# Designing a minibinder for a LysR family regulator

The target is a LysR family transcriptional regulator from Gammaproteobacteria, possibly just one domain of it. Its binding site spans exposed strand edges, a largely hydrophobic helical face and a polar rim. The binder is a miniprotein of 63 residues.

Target sequence: MKAKWLMDNELVYFASTRYLANHPQITEAKDLEQHRCLTYTLSKPSNLWRFNDGKEEIKIKVHERIRSDNPEMLVKMAKLGQGVAAMPRWMVEEELKSNELKIVLHQYQSFKLPMYLIYKDVEYQPQSIRSFIDFLSDYFCQQ

Starting binder: MFVQLIPFPVISPDGDSLDFYLFLTDDDDEDVEEEAKKYLKNSPSFSKPQELISELEKEFFSR

Backbone model:
């Protein structure tokens, strides 16, 4: 297997505009203890969300309203106003642009989340496939 | 630690099937190739890549 770095992503915290309008204001990481959180079971541990205020790492143990290993389901639940979720920004870019979802706690420093293309390490890659790999790399590098 | 593996299967114009994946990881302690291998066999196969990835596949191979 080969891994080719494509870009550095970031993990963002978000909720629907409707959820935020009907729940207490989120102004600092500790406020999440009062909220419904939609947790991703491949984040280990899934109920511990990390924030960096520029000096120290802050860890918040959140209440897991919904737990899932399916990122698309968690985004869908957030869009339905079920709570606060954390996903890579690229997964919610359109919902952020449309204001269907809104980032919370953006004052904290982002943790880098590198993204890689994974593919078979073969002695021969067809030229069309090599060109496609280069196309993907160029596209994500300019994001 | 955050881990996400997204299947991205591609069929070339010549009919070749290629198993690509997008892999997001913040684990600095492991080789990325070795870490990804842990999820290839036992990771549930979820929905196809986001609309964007599908659009990129169509855009490139329509040339």
């Amino acid at each position: 297997m080969k891994a080719k770095w494509l870009m550095d992503n970031e993990l963002v915290y978000f909720a629907s505009t409707r959820y935020l309008a009907n729940h207490p204001q989120i102004t600092e990481a500790k406020d999440l203890e009062q909220h419904r959180c939609l947790t991703y079971t491949l984040s280990k541990p899934s109920n511990l969300w990390r924030f960096n205020d520029g000096k120290e790492e802050i860890k918040i143990k959140v209440h897991e309203r919904i737990r899932s290993d399916n990122p698309e389901m968690l985004v869908k639940m957030a869009k339905l106003g079920q709570g606060v979720a954390a996903m890579p920004r690229w997964m919610v870019e359109e919902e952020l642009k449309s204001n269907e979802l809104k980032i919370v706690l953006h004052q904290y420093q982002s943790f880098k989340l590198p993204m890689y293309l994974i593919y078979k390490d073969v002695e021969y890659q067809p030229q069309s496939i090599r060109s496609f790999i280069d196309f993907l790399s160029d596209y994500f590098c300019q994001q | 630690m955050f881990v996400q593996l997204i299947p991205f299967p591609v069929i070339s114009p010549d009919g070749d099937s290629l198993d690509f994946y997008l892999f997001l990881t913040d684990d600095d302690d492991e080789d990325v190739e070795e870490e990804a291998k842990k999820y290839l066999k036992n990771s549930p196969s979820f929905s196809k890549p986001q609309e964007l990835i599908s659009e990129l596949e169509k855009e490139f191979f329509s040339r």

Every structure and binding outcome here comes from computer prediction, not measurement. Each variant is built from and compared with the baseline, the best design so far.

## The polar rim and neighboring helices

Do Q to L at position 4, L to Q at 18, P to H at 44 and K to R at 48 loosen the binder's hold?

No, the predicted hold becomes firmer, and this variant becomes the baseline. Binder L4 stays against target P71, while Q18 adds hydrogen bonds to target Q125 and the K120 backbone. Binder H44 bonds to the target's D69 backbone. At 48, lysine only grazed target E72, but arginine reaches the M91 backbone and forms a salt bridge with E95. These polar links plausibly help, though no mutation is tested alone.

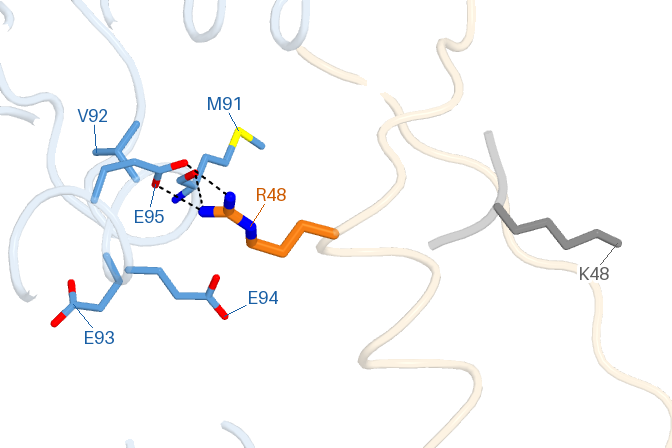
K to R at position 48 near target M91, E94 and E95, with the old binder laid onto the new pose, the old side chain gray, the new one orange and target residues blue. Only one of the repeated predictions is pictured each time, with dashes for its possible hydrogen bonds; the text goes by what most predictions agree on, which may be fewer bonds.

Is there any binding benefit from L to E at position 40, R to K at 48 and F to Y at 60?

None, the set is a predicted liability. Binder K48 keeps the salt bridge to target E95 but loses the M91 backbone bond. Binder E40 still meets target M1, and Y60 still meets target S131, F132 and F135. Arginine's longer reach may matter, as may the cost of putting polar groups against greasy neighbors.

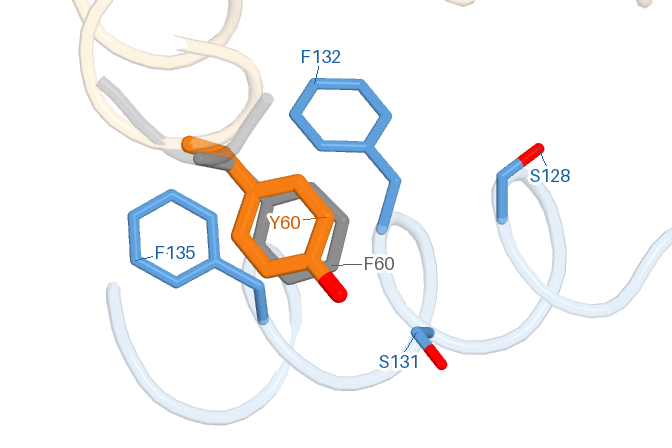
F to Y at position 60 beside target S131, F132 and F135.

Can I make N to H at position 42, P to M at 49 and E to K at 59 without losing binding?

Yes, binding is expected to improve, and all three carry forward. Binder H42 just brushes target L42, M49 keeps proline's contact with target W90 but not M91, and K59 has no steady partner. These contacts do not explain the gain. Elsewhere, binder L4 settles against target Y40 and P88, which may contribute.

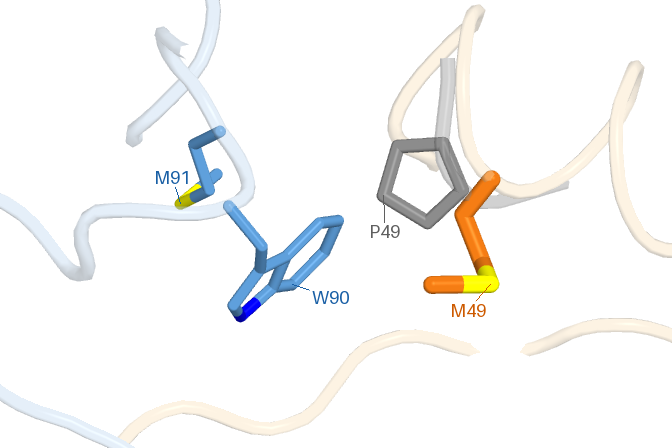
P to M at position 49 beside target W90 and M91.

Would Y to M at position 21, F to Y at 23 and H to Y at 44 count as affinity maturation?

No, they erode predicted affinity. Binder positions 21 and 23 keep their backbone pairing with target I118 and Y116. Binder Y44, however, gives up histidine's hydrogen bond to target D69 and lies against N70 and P71. The smaller, more polar histidine may suit this loop better.

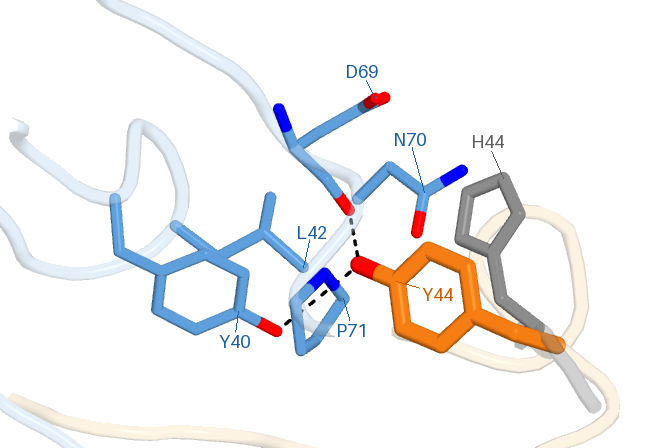
H to Y at position 44 near target D69, N70 and P71.

## The strand pairing and the helical face

How does the variant with Q to E at position 18 and F to A at 60 bind compared with the baseline?

It binds more weakly in the model. Binder E18 keeps the bond to the target's K120 backbone but loses the one to Q125. Binder A60 still touches target F132 and F135 but no longer reaches S131, and a methyl group probably covers this face poorly.

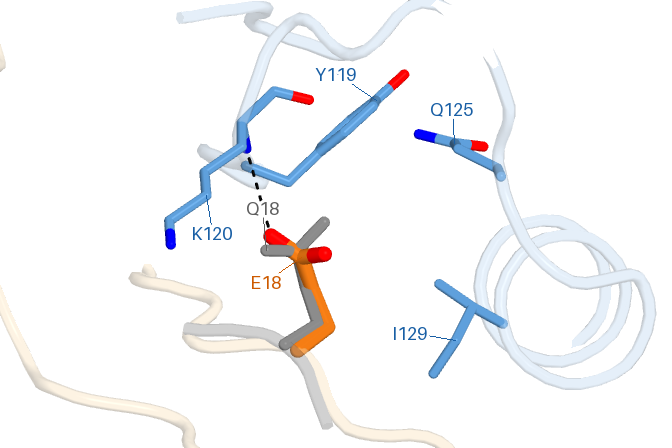
Q to E at position 18 among target Y119, K120, Q125 and I129.

What happens to complex formation with V to L at position 32, S to Y at 47, R to M at 48 and F to Y at 60?

It is predicted to be less favorable. Binder Y47 loses serine's side-chain bond to target E72. Binder M48 rests on target W90 and M91, giving up salt bridges to E94 and E95, while L32 and Y60 keep their predecessors' partners. Trading polar pairings for bulk seems a poor exchange on this acidic rim.

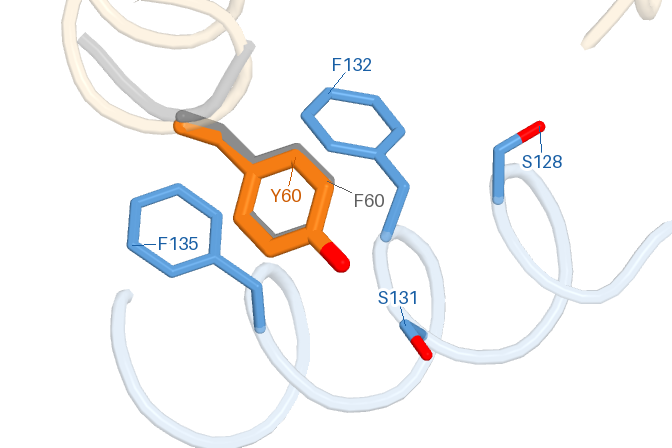
F to Y at position 60 near target S128, S131, F132 and F135.

Is the hold reduced by V to Y at position 3, F to Y at 20, F to H at 46 and L to V at 52?

Yes, the modelled hold is reduced. Binder Y3 adds contact with target K44, and H46 keeps the same neighbors. But binder Y20 loses target F132, and the shorter V52 hardly reaches target Y139. Position 20 faces a largely hydrophobic pocket, where a hydroxyl may be unwelcome.

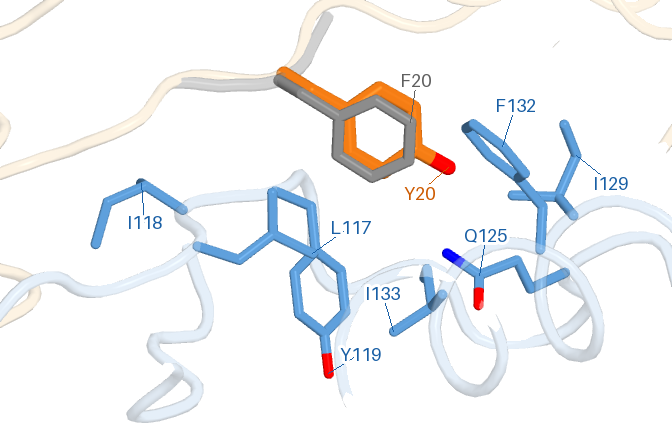
F to Y at position 20 among target L117, Y119, F132 and I133.

Does binding gain anything from Y to D at position 21 and T to R at 25?

No, they are a severe predicted liability, and the model cannot place the binder reliably. In the baseline, these binder positions pair with the backbone of target I118 and P114, and Y21 also covers the I118 side chain. Aspartate is a poor strand former and offers little greasy surface, so it may disrupt the pairing, though arginine could share the blame.

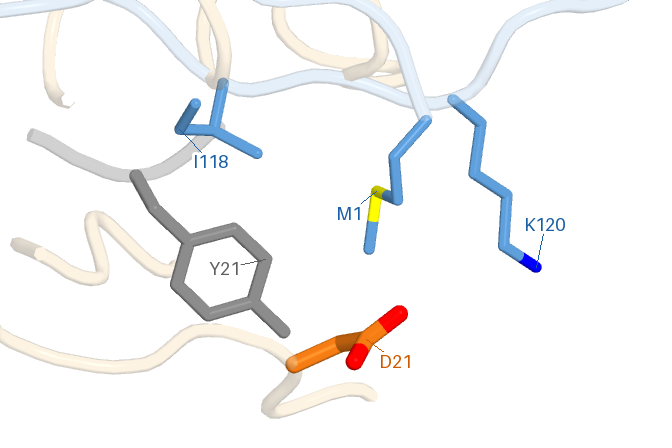
Y to D at position 21 near target M1, I118 and K120, with the variant laid onto the earlier design's pose.

Can I order L to M at position 24 and F to L at 60 without worrying about binding?

Yes, predicted binding improves, and this pair joins the baseline. Binder M24 keeps target P88 and M115 and exchanges N9 for the hydrophobic L113. Binder L60 covers target S131, F132 and F135, as phenylalanine did. Flexible methionine may fit its pocket better, but the two contributions cannot be separated.

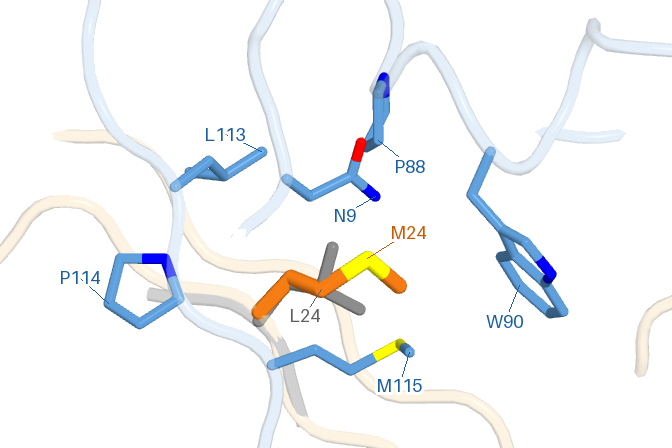
L to M at position 24 among target N9, P88, L113 and M115.

## The hydrophobic core and its borders

Do F to A at position 8, A to K at 36, R to I at 48 and L to K at 56 mature affinity?

No, predicted affinity falls steeply, and no dependable pose emerges. Binder F8 had lain against target L117 and L136, A36 against I118, and L56 against F135 and Y139. The mutations shrink the first and put charges at the other two, while also removing binder R48's salt bridges. Any of these could be damaging.

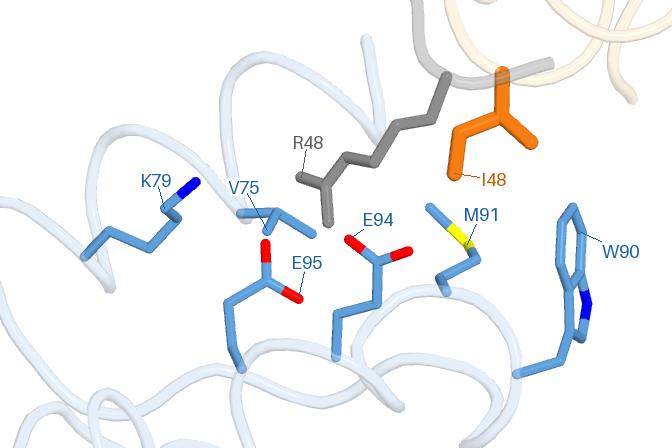
R to I at position 48 near target K79, W90, E94 and E95.

How does binding compare after V to W at position 10, Y to I at 21 and F to Y at 46?

The variant is predicted to bind about as the baseline does, and is not carried forward. Binder W10 spreads from target F132 onto S128 and I129, and Y46 adds a bond to the target's M91 backbone. Binder I21 preserves the pairing and packing with target I118. Losses elsewhere, including binder F61 leaving target F132, may offset the additions.

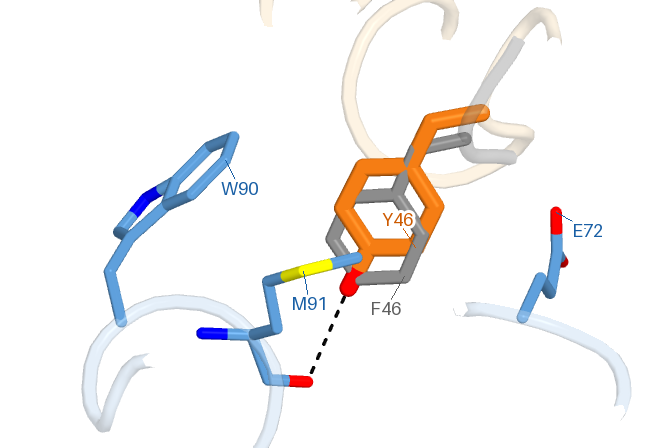
F to Y at position 46 beside target E72, W90 and M91.

What do D to A at position 19 and S to E at 47 do to complex formation?

They are predicted to disfavor it strongly. Binder position 19 only skims the target either way. Binder S47 had hydrogen-bonded to target E72, whereas E47 loses those bonds and sets one negative charge beside another. That repulsion is the likeliest cause.

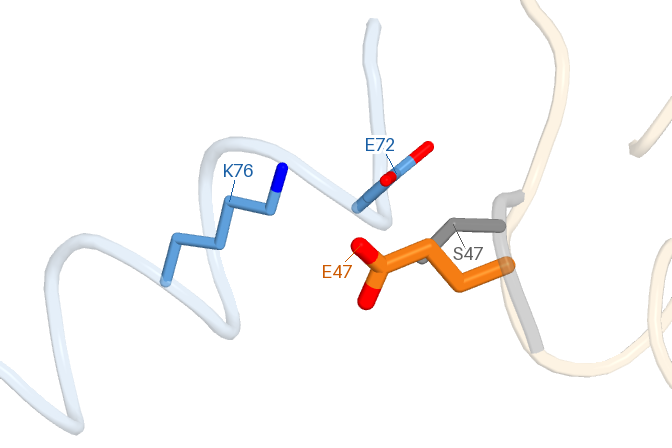
S to E at position 47 near target E72 and K76.

Do F to L at position 20 and H to K at 42 weaken the binder's grip?

Yes, the computed grip weakens. Binder F20 spanned target L117, Y119, F132 and I133, but L20 retains only Y119. Binder K42 leans more fully on target L42, while binder V3 loses its backbone pairing with that residue. Leucine appears too small for the pocket at 20.

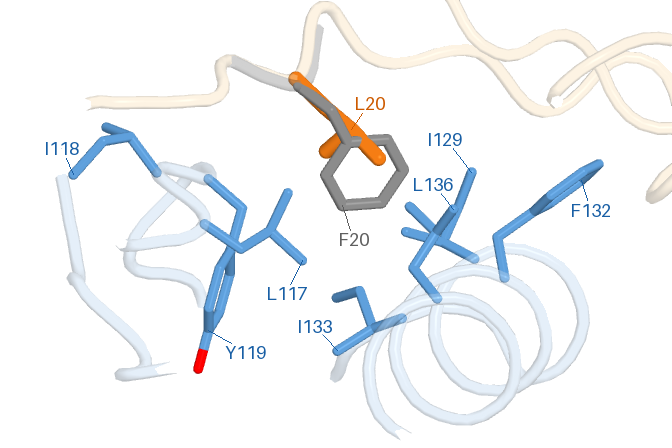
F to L at position 20 among target L117, Y119, F132 and I133.

Is there a binding benefit in L to K at position 52 and L to A at 60?

No, the model treats them as a liability. Binder K52 all but leaves target Y139, and A60 falls short of target S131. Both mutations thin the binder helix's hydrophobic cover of the target's aromatic face, which plausibly explains the drop.

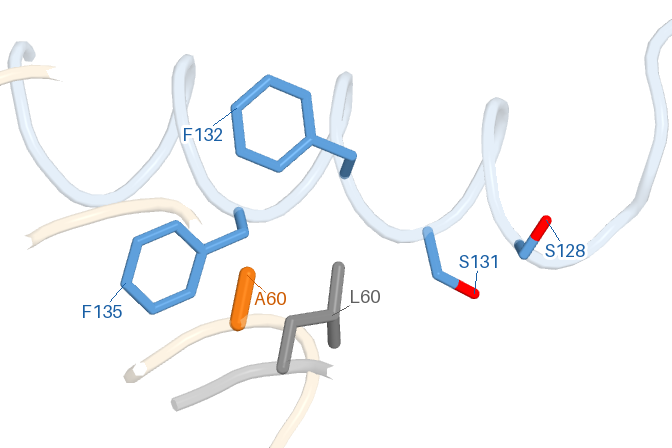
L to A at position 60 beside target S131, F132 and F135.

Will binding survive L to F at position 4, F to L at 8, L to G at 22 and L to M at 60?

Predicted binding drops sharply, leaving no trustworthy pose. Binder L4 had nestled among target Y40, P71, P88 and M91, where phenylalanine may crowd. Glycine at 22 removes the side chain that met target W90, M115 and F140, and may loosen the binder's strand. The effects of binder L8 and M60, both at hydrophobic contacts, cannot be picked out.

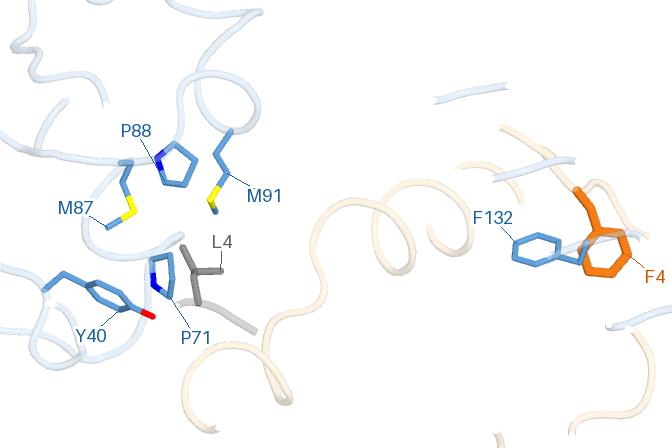
L to F at position 4 among target Y40, P71, P88 and M91, with the variant laid onto the earlier design's pose.

## The loops and strand ends

Are K to E at position 37, H to F at 44, F to Y at 46 and M to Q at 49 affinity-maturing?

No, they greatly erode predicted affinity. Binder E37 still touches target M1, but F44 loses the bond to target D69. Binder Y46 and Q49 have no steady contacts, so both positions let go of target W90. Since Y46 appeared earlier without overall harm, the accompanying mutations are the stronger suspects.

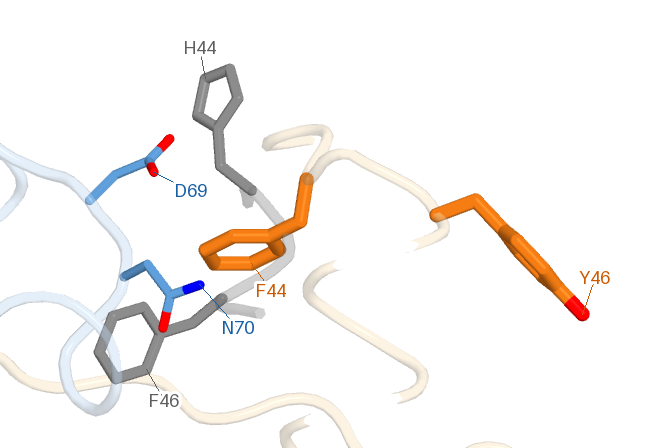
H to F at position 44 and F to Y at 46 near target D69 and N70, with the old binder laid onto the new pose.

How well does the variant with Q to M at position 18, E to N at 33, L to F at 40 and I to L at 53 bind?

It is modelled to bind more weakly than the baseline. Binder M18 keeps glutamine's packing, but its side chain cannot make the bond to the target's K120 backbone. Binder N33 gains a bond to the target's M1 backbone but loses packing on A3. Binder F40 and L53 keep their partners. The missing bond at 18 is one plausible cause.

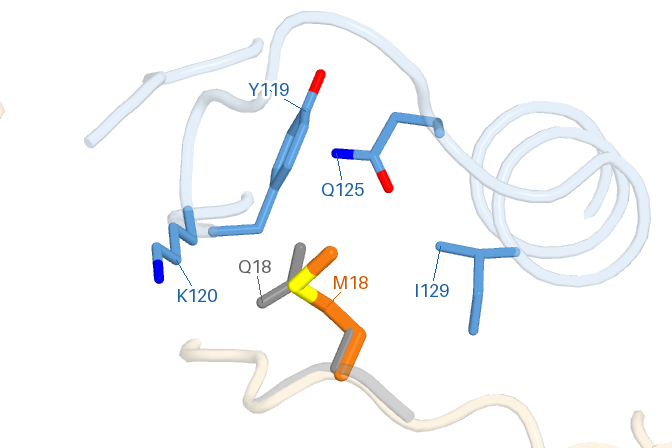
Q to M at position 18 among target Y119, K120, Q125 and I129.

How does complex formation respond to S to D at position 17, Q to R at 18 and K to E at 59?

It is predicted to be much less favorable. Binder D17 loses a faint contact with target I129, and E59 stays on target F135. Binder R18 leaves target Y119 and K120 for P126, losing the backbone bond while keeping I129. Arginine may be too long here, or repelled by the target's lysine.

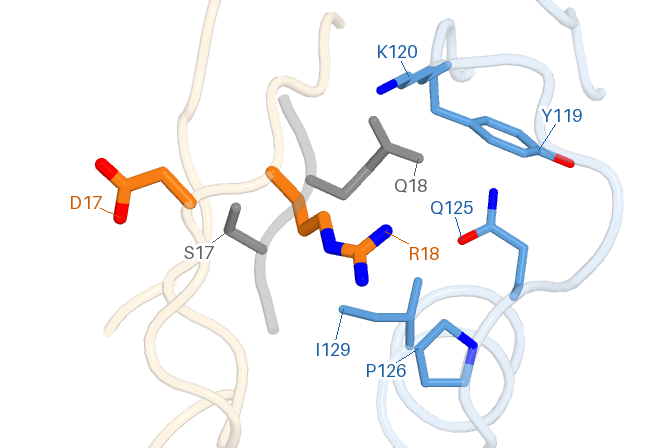
Q to R at position 18 and S to D at 17 near target Y119, K120, P126 and I129.

Do S to K at position 17, F to I at 23 and F to Y at 46 reduce the hold?

No, the predicted hold is essentially unchanged, so the baseline stays. Binder K17 only brushes target I129, as serine did. Binder I23 preserves the pairing with target Y116 and the packing on Y116 and I118, suggesting that a ring is not essential there. Binder Y46 again bonds to the target's M91 backbone without a net gain.

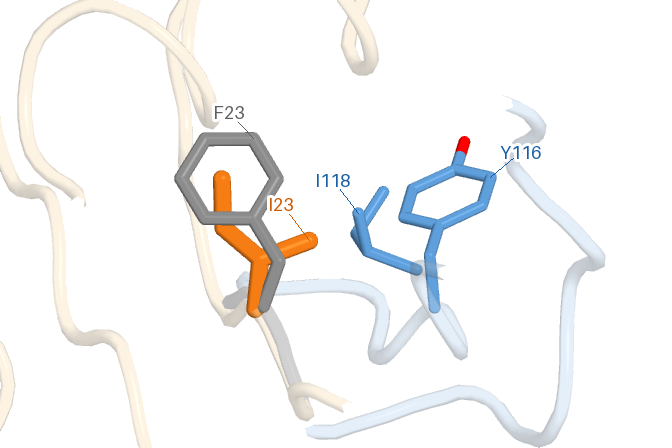
F to I at position 23 beside target Y116 and I118.

## What the predictions favor for this target

The best design is the variant that introduces M24 and L60. It also carries L4, Q18, H42, H44, R48, M49 and K59, and is predicted to bind far better than the start, with a confidently modelled interface.

Final binder: MFVLLIPFPVISPDGDSQDFYLFMTDDDDEDVEEEAKKYLKHSHSFSRMQELISELEKKLFSR

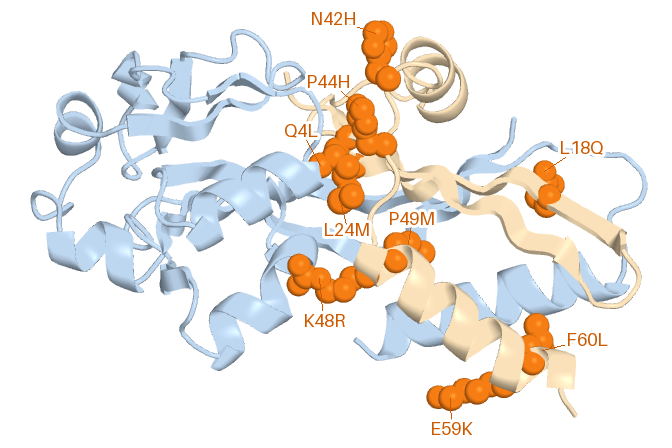
The final complex, with the target pale blue, the binder pale orange and side chains that differ from the start shown as orange spheres.

Because mutations come in groups, preferences at single positions are inferences. The predictions favor a binder strand whose positions 21, 23 and 25 pair with target I118, Y116 and P114, with hydrophobic side chains at 21 and 23. Either aromatic residues or isoleucine appear to serve there.

Around that strand, they favor well-fitted nonpolar residues: binder F20 in the pocket lined by target L117, Y119, F132 and I133, supported by binder L4, F8, L22 and M24. Leucines at binder positions 52, 56 and 60 cover the target's aromatic face of F132, F135 and Y139.

At the rim, they favor specific polar partners: binder Q18 for the target's K120 backbone, H44 for D69, S47 for E72, and R48 for E94 and E95. They disfavor shrinking core side chains, putting charges on hydrophobic contacts, placing aspartate in the paired strand at 21, and above all on the rim, setting an acid beside target E72.